Edits to a minibinder against a bacterial GIY-YIG domain-containing protein

The surface covered by the binder, on a bacterial GIY-YIG domain-containing protein, ran from a glycine-rich loop, across a charged helix and a neighbouring strand, to a second helix. Every statement about binding here was drawn from computed structures, and neither the structures nor the outcomes came from experiment.

Target sequence: MPYMYIVECSDGSFYVGSTWVLERRVWEHNNGGGVEYTRRRRPVRLVYHEKYERISEAYGREKQVQNWSRAKRQALIDGRPQDLPMLSRWPSDPEDEPSVE

Starting binder sequence: MSKKKRKKIEKFFREFLEKVAKLLKKAEKENGGELTAKIISKILFAYDEFMKKVAVIIDQADDDDDDDQ

In silico complex, binder last:
């Protein structure tokens, strides 16, 4: 079962990834596998994950969340997804253009 | 599967193999060729990243433009 996940690194920064086997991937980060970023900032700690049916979906979410500000990632980690629209709003939603205003 | 998707996958496979070759050269230089848990972990991580790229390509909507069409 694929996941998108976030780990908190030793310097407090976040790394966003996706994987088929969450527990093994976190072990790999902490044991010298993984990318240079997390390798230099060990230990890392799992702070968030989302389950998907296909790895490509988890990967797409990874790329989306990688583009978010720290504040948006923190909202996700803290279980505050309702704050996400406010943090990224205005004036980009074309469906909100109708006659009201 | 389209030729374009096949060619992308082949490119990523070659890149993966090159990464493994570099890791094996590093093992030879530093450890007398012994594959430590650290090097094995790096190879497995690279394989998973390659397979993830393959899965994404397979799931992309095909351009139905194919040499057979």
């Amino acid at each position: 079962m694929p996941y998108m996940y976030i780990v908190e690194c030793s310097d407090g920064s976040f790394y966003v990834g996706s994987t088929w086997v969450l527990e093994r991937r976190v072990w790999e980060h902490n044991n010298g596998g993984g990318v240079e970023y997390t390798r230099r900032r060990r230990p890392v700690r799992l702070v968030y994950h989302e389950k998907y049916e296909r790895i490509s979906e988890a990967y797409g979410r990874e790329k989306q969340v990688q583009n978010w500000s720290r504040a948006k990632r923190q909202a996700l980690i803290d279980g505050r997804p309702q704050d996400l629209p406010m943090l990224s709003r205005w004036p980009s939603d074309p469906e909100d253009e109708p006659s009201v205003e | 599967m389209s030729k374009k998707k096949r060619k992308k996958i082949e490119k990523f496979f070659r890149e993966f193999l090159e990464k493994v070759a570099k890791l094996l050269k590093k093992a030879e230089k530093e450890n007398g060729g012994e594959l430590t848990a650290k090097i094995i972990s790096k190879i497995l991580f690279a394989y998973d990243e390659f397979m993830k790229k393959v899965a994404v390509i397979i799931d992309q909507a095909d351009d139905d433009d194919d040499d057979d069409q």

The starting binder met this surface with its second helix. Binder K38 and K42 lay against target G32, and binder F45 rested on target R25, H29, G34 and V35. Binder D48 formed salt bridges with target R24 and R25, and binder E49 also paired with R25. Farther along, binder M51 touched target W20, binder K52 reached target S18 and E62, binder V56 covered target S56 and Y59, and binder D59 engaged target R54 and S56. All edits fell in this binder helix, and each design was built on, and compared with, the best design so far.

Design 1. M51S left predicted affinity about the same. The binder's methionine had rested against target W20, whereas serine made a hydrogen bond to that residue, and binder S41 gained contact with target N31. The new interactions may have roughly offset the lost nonpolar contact. The edit was not kept.

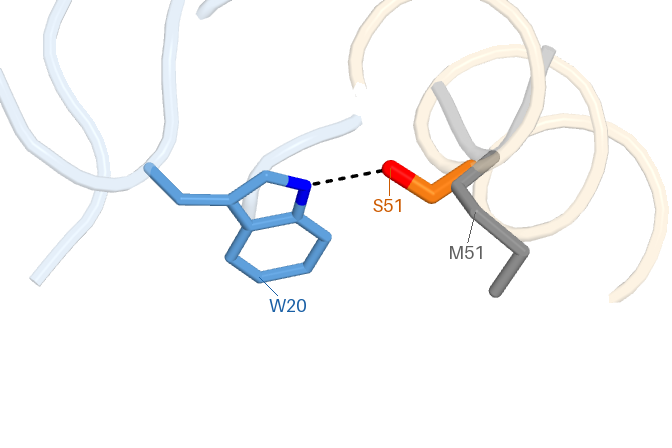
Binder edit M51S beside target W20, with the old side chain in gray, the new one in orange and the target in blue. Dashes in these pictures mark polar contacts in a single prediction; the text counts only contacts that most of the models share.

Design 2. With A55S, the binder scored about level with the starting design. Alanine had only grazed target I55 and S56, and serine stayed just as peripheral, also brushing target W20. Although binder D48 gained packing against target R25, the added hydroxyl found no evident partner, and alanine was retained.

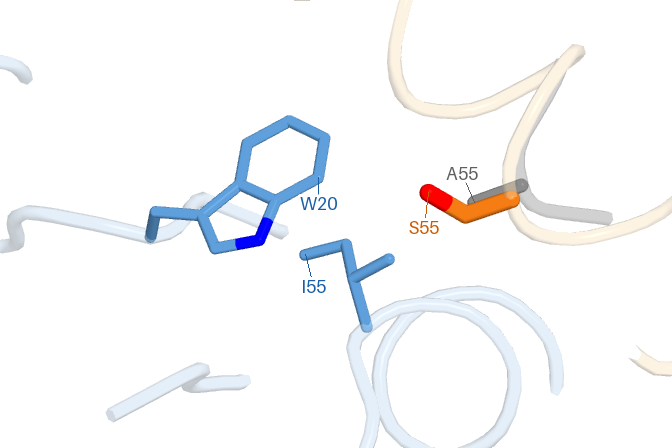
Binder edit A55S with target W20 and I55.

Design 3. V56L was predicted to improve binding. Leucine lay against target S56 and Y59, as valine had, while binder K42 and F45 both gained contact with target G33. Leucine reaches farther and suits a helix better than valine, so it may have fitted the tyrosine ring more closely or steadied the binder helix. This became the best design so far.

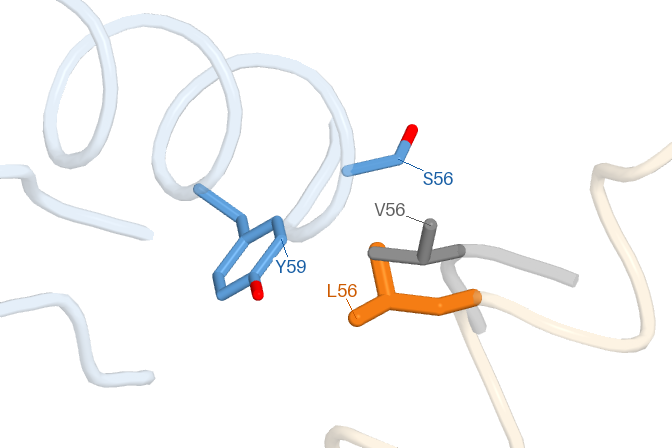
Binder edit V56L with target S56 and Y59.

Design 4. K52V gave a poorer predicted binder. The lysine had hydrogen-bonded to both the backbone and the side chain of target S18 while lying along target W20 and I55. Valine touched target W20 and Y59 but could make neither bond. Those bonds apparently mattered more than any relief from removing a positive charge near target R25, and lysine stayed.

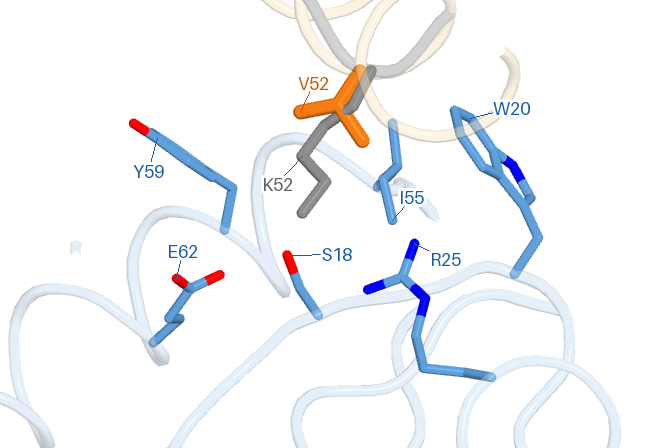
Binder edit K52V among target S18, W20, R25, I55, Y59 and E62.

Design 5. L44Y, F45M and M51V together lowered predicted affinity. Before the edits, binder L44 had skirted target R24, W27 and E28, binder F45 had nestled against target R25 and G33 to V35, and binder M51 had met target W20. The variant could not be placed reliably, so its contacts were unknown. Loss of the aromatic ring at position 45 was one plausible cause, but the edits were not separable, and all were dropped.

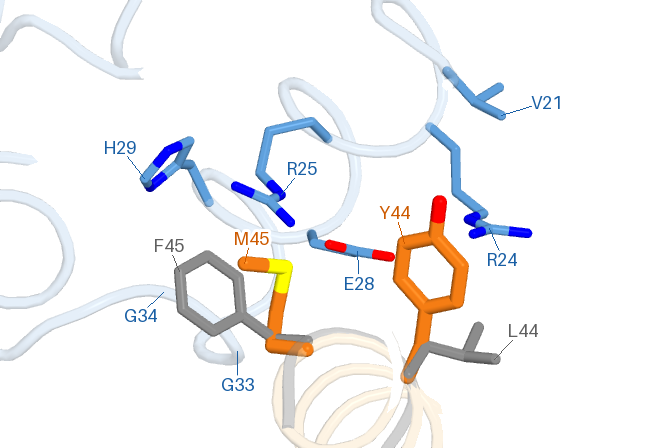
Binder edits F45M and L44Y, overlaid on the earlier design's pose, with target V21, R24, R25, E28, H29, G33 and G34.

Design 6. L56R scored below the best design so far. Leucine had covered target S56 and Y59, whereas the arginine variant had no dependable modelled position. A long, charged side chain may have been a poor substitute for nonpolar contact with the tyrosine. Leucine was kept.

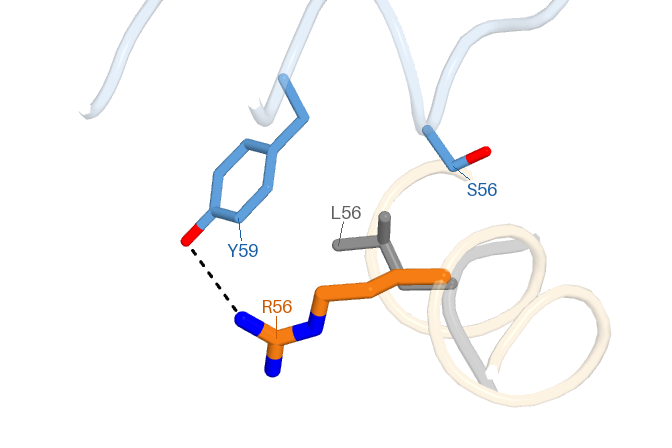
Binder edit L56R with target S56 and Y59.

Design 7. The combination of S41D, E49R and L56Q was predicted to impair binding severely. Binder S41 had sat against target W27 and E28 and hydrogen-bonded to the backbone of target N31 and G33. Binder E49 had paired with target R25, and binder L56 had lain on target S56 and Y59. No trustworthy arrangement emerged for the variant. Aspartate might have suited the loop backbone poorly, arginine might have repelled target R25, and glutamine was more polar than leucine, but no single edit could be blamed. None was retained.

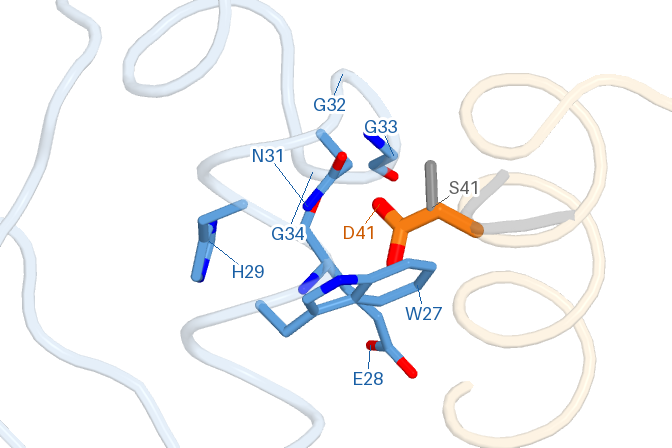
Binder edit S41D, overlaid on the earlier design's pose, with target W27, E28, H29 and N31 to G34.

Design 8. Predicted affinity was lower with L56N. Asparagine still touched target Y59 but no longer target S56, and binder S41 lost its contact with target W27. Together with the other substitutions at position 56, this suggested a preference for a nonpolar side chain of leucine's size. The edit was discarded.

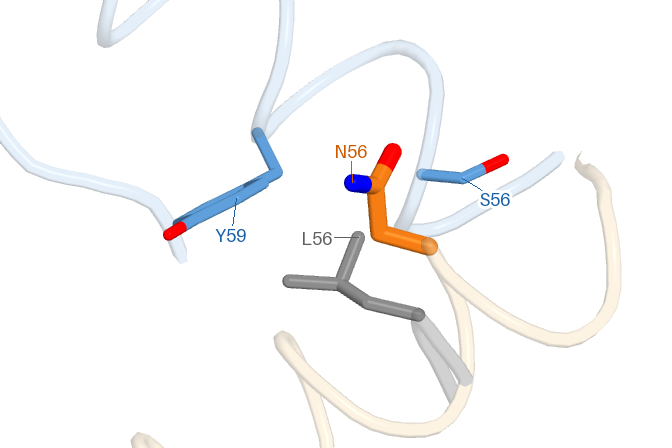
Binder edit L56N with target S56 and Y59.

Design 9. D59E produced a better predicted binder. Glutamate preserved the hydrogen bond to target S56, though not aspartate's close packing against it, so the contacts did not explain the gain. The greater helical tendency of glutamate, or its longer reach near target R54, may have contributed. The edit was carried forward with V56L.

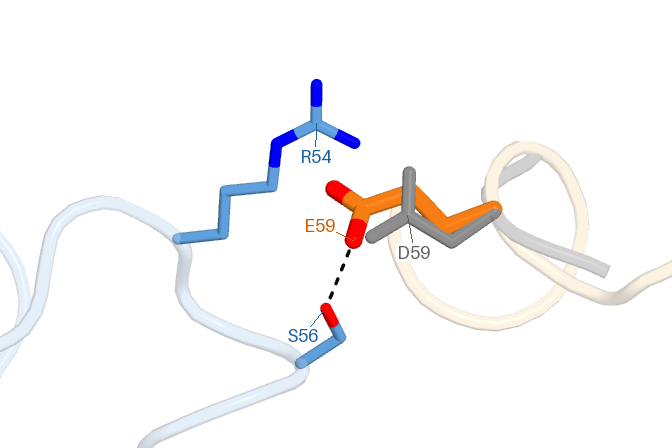
Binder edit D59E with target R54 and S56.

Design 10. K42T, F45Y and D48G jointly scored above the best design so far. Binder T42 only brushed target G32 and G33, where lysine had rested, and binder Y45 kept the phenylalanine's contacts with target R25, E28, H29 and G33 to V35. Glycine at position 48 gave up salt bridges to target R24 and R25 but also removed a negative charge near target E28. Binder A37 lost contact with target W27. Reduced repulsion or crowding may have outweighed these losses, although the contribution of each edit was unresolved. All three were kept.

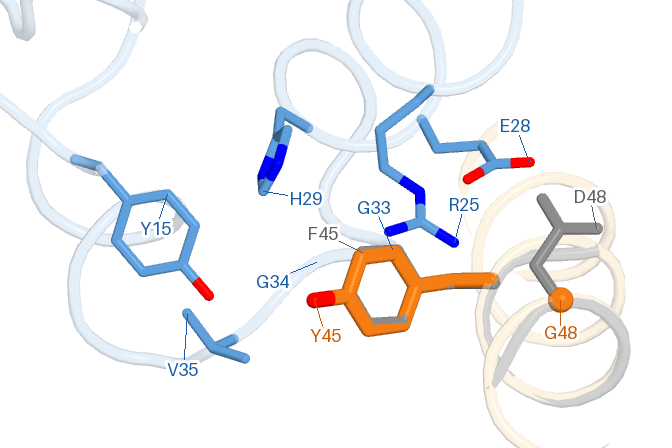
Binder edits F45Y and D48G with target Y15, R25, E28, H29 and G33 to V35.

Design 11. M51F was predicted to diminish binding sharply. Methionine had lain against target W20, but with phenylalanine the binder's placement became uncertain. Since the small serine had been tolerated here earlier, the rigid ring was probably too bulky for the space beside the tryptophan. Methionine remained.

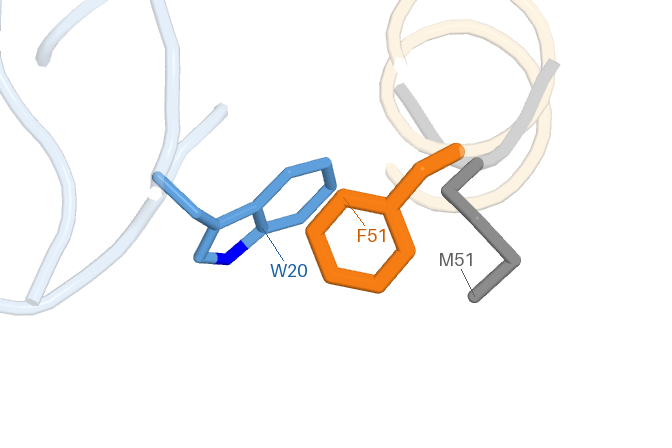
Binder edit M51F, overlaid on the earlier design's pose, with target W20.

Design 12. L44I scored far below the best design so far. Leucine had by now settled against target E28, whereas isoleucine made no consistent contact with the target. The two are the same size, but isoleucine branches next to the backbone, which may have disturbed the helix or its close approach to the target. The lost contact alone hardly explained so large an effect, and the edit was not kept.

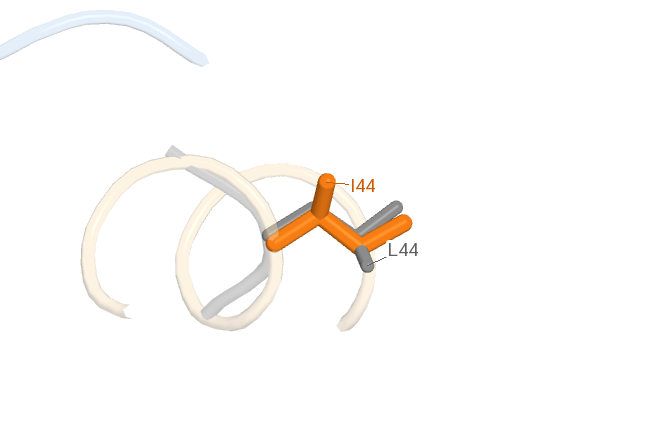
Binder edit L44I, with the old binder overlaid on the new pose and no target residue near enough to be drawn.

Design 13. Pairing S41A with M51F gave a much poorer predicted binder. Its position on the target was not resolved with confidence. Alanine lacked the hydroxyl with which binder S41 could bond to the backbone of target N31 and G33, and phenylalanine again replaced the methionine beside target W20. Because M51F alone had caused a large drop, the cost of S41A could not be judged. Both edits were dropped.

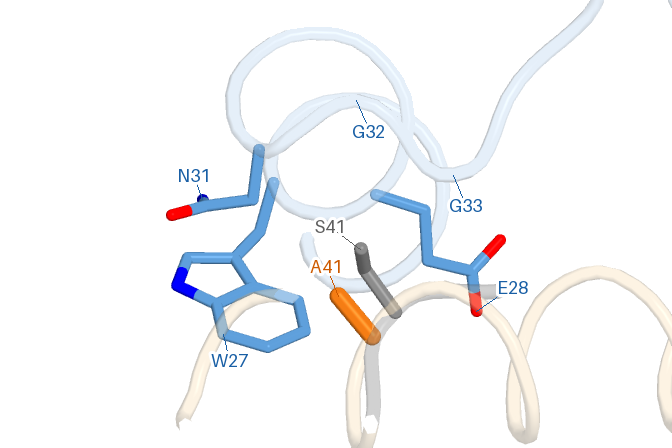
Binder edit S41A, overlaid on the earlier design's pose, with target W27, E28 and N31 to G33.

Design 14. With K38E, Y45W and G48D, predicted affinity was lower. Binder position 38 remained at the fringe, near target N31. Tryptophan kept the tyrosine's contacts except that with target V35. Binder D48 restored the salt bridges to target R24 and R25, along with the like charge near target E28, and binder K52 lost its salt bridge to target E62. As in design 10, the binder with glycine at position 48 fared better, though other edits confounded both comparisons. The set was not retained.

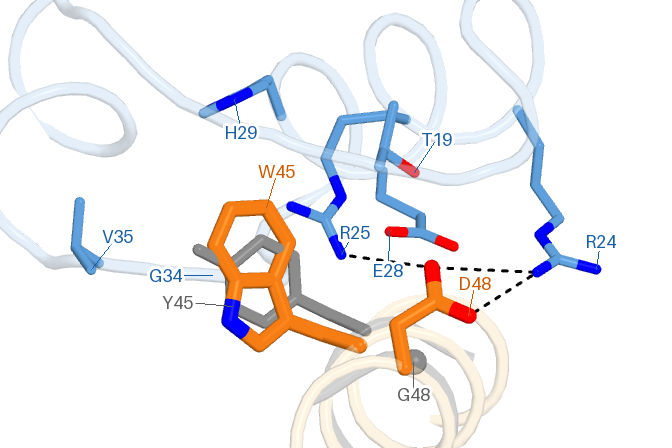
Binder edits Y45W and G48D with target T19, R24, R25, E28, H29, G34 and V35.

Design 15. L44S with Y45W was predicted to boost binding. Serine stayed against target E28 and added a hydrogen bond that leucine could not make, while tryptophan kept all the tyrosine's partners, including target V35. Binder K52 again lost its salt bridge to target E62, which therefore seemed dispensable. A hydroxyl facing the acidic residue and a broader ring over the loop could each have helped, but neither was tested alone. Both edits were carried forward.

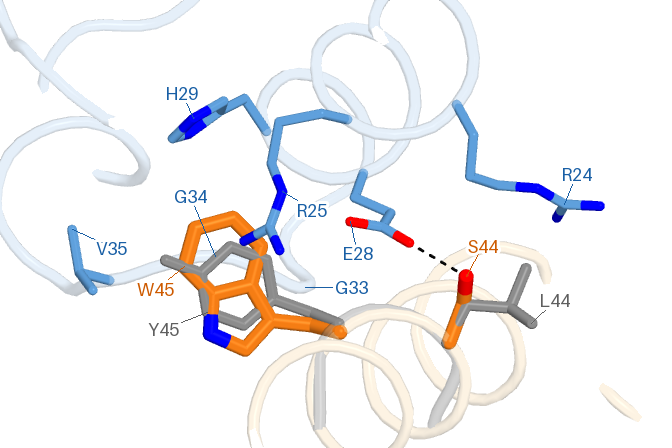
Binder edits Y45W and L44S with target R24, R25, E28, H29 and G33 to V35.

Design 16. E59L scored below the best design so far. In that design, glutamate had lain against target R54, formed a salt bridge with it and hydrogen-bonded to target S56. Leucine merely grazed S56. A new contact between binder S41 and target N31 apparently did not make up for the lost polar interactions, and glutamate was kept.

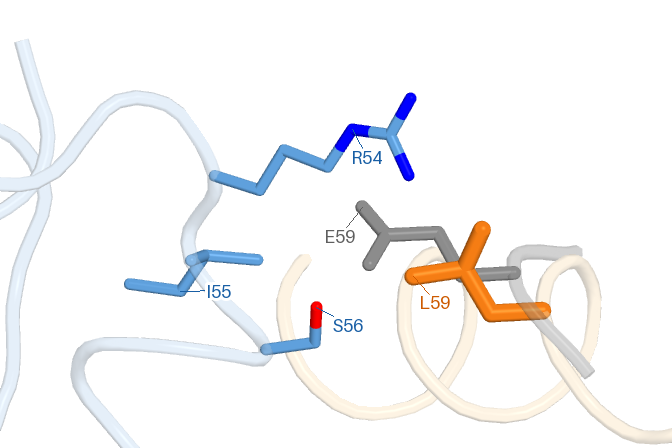
Binder edit E59L with target R54, I55 and S56.

The best design overall was design 15, which differed from the start by K42T, L44S, F45W, D48G, V56L and D59E. Its predicted affinity was far higher than that of the starting binder, and its interface was modelled with confidence.

Final binder sequence: MSKKKRKKIEKFFREFLEKVAKLLKKAEKENGGELTAKIISTISWAYGEFMKKVALIIEQADDDDDDDQ

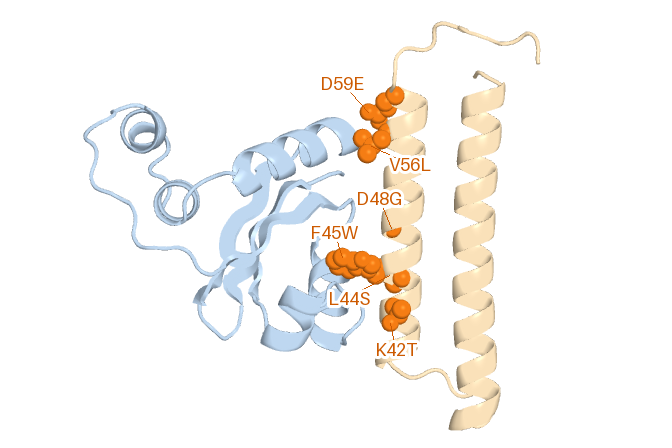
The whole final complex, with the target in pale blue, the binder in pale orange and the side chains that differ from the start as orange spheres.

Against this target, the predictions favored a helix with a large aromatic residue at position 45, spread over target R25, E28, H29 and G33 to V35. In the best design, small hydroxyl side chains lay nearby, with binder S41 bonding to the loop backbone and binder S44 to target E28. Binder position 48 was glycine, while binder E49 paired with target R25. Support for these choices came mainly from combined edits and modelled contacts. Single edits gave firmer support for lysine at binder position 52 to bond with target S18, leucine at 56 to cover target S56 and Y59, and glutamate at 59 to engage target R54 and S56. Beside target W20, either methionine or serine served at binder position 51.

The predictions disfavored phenylalanine at binder position 51, isoleucine at 44, polar or charged residues at 56, and nonpolar replacements at 52 and 59. Nor did they necessarily reward extra salt bridges, at least where the binder's acidic side chain also came close to target E28.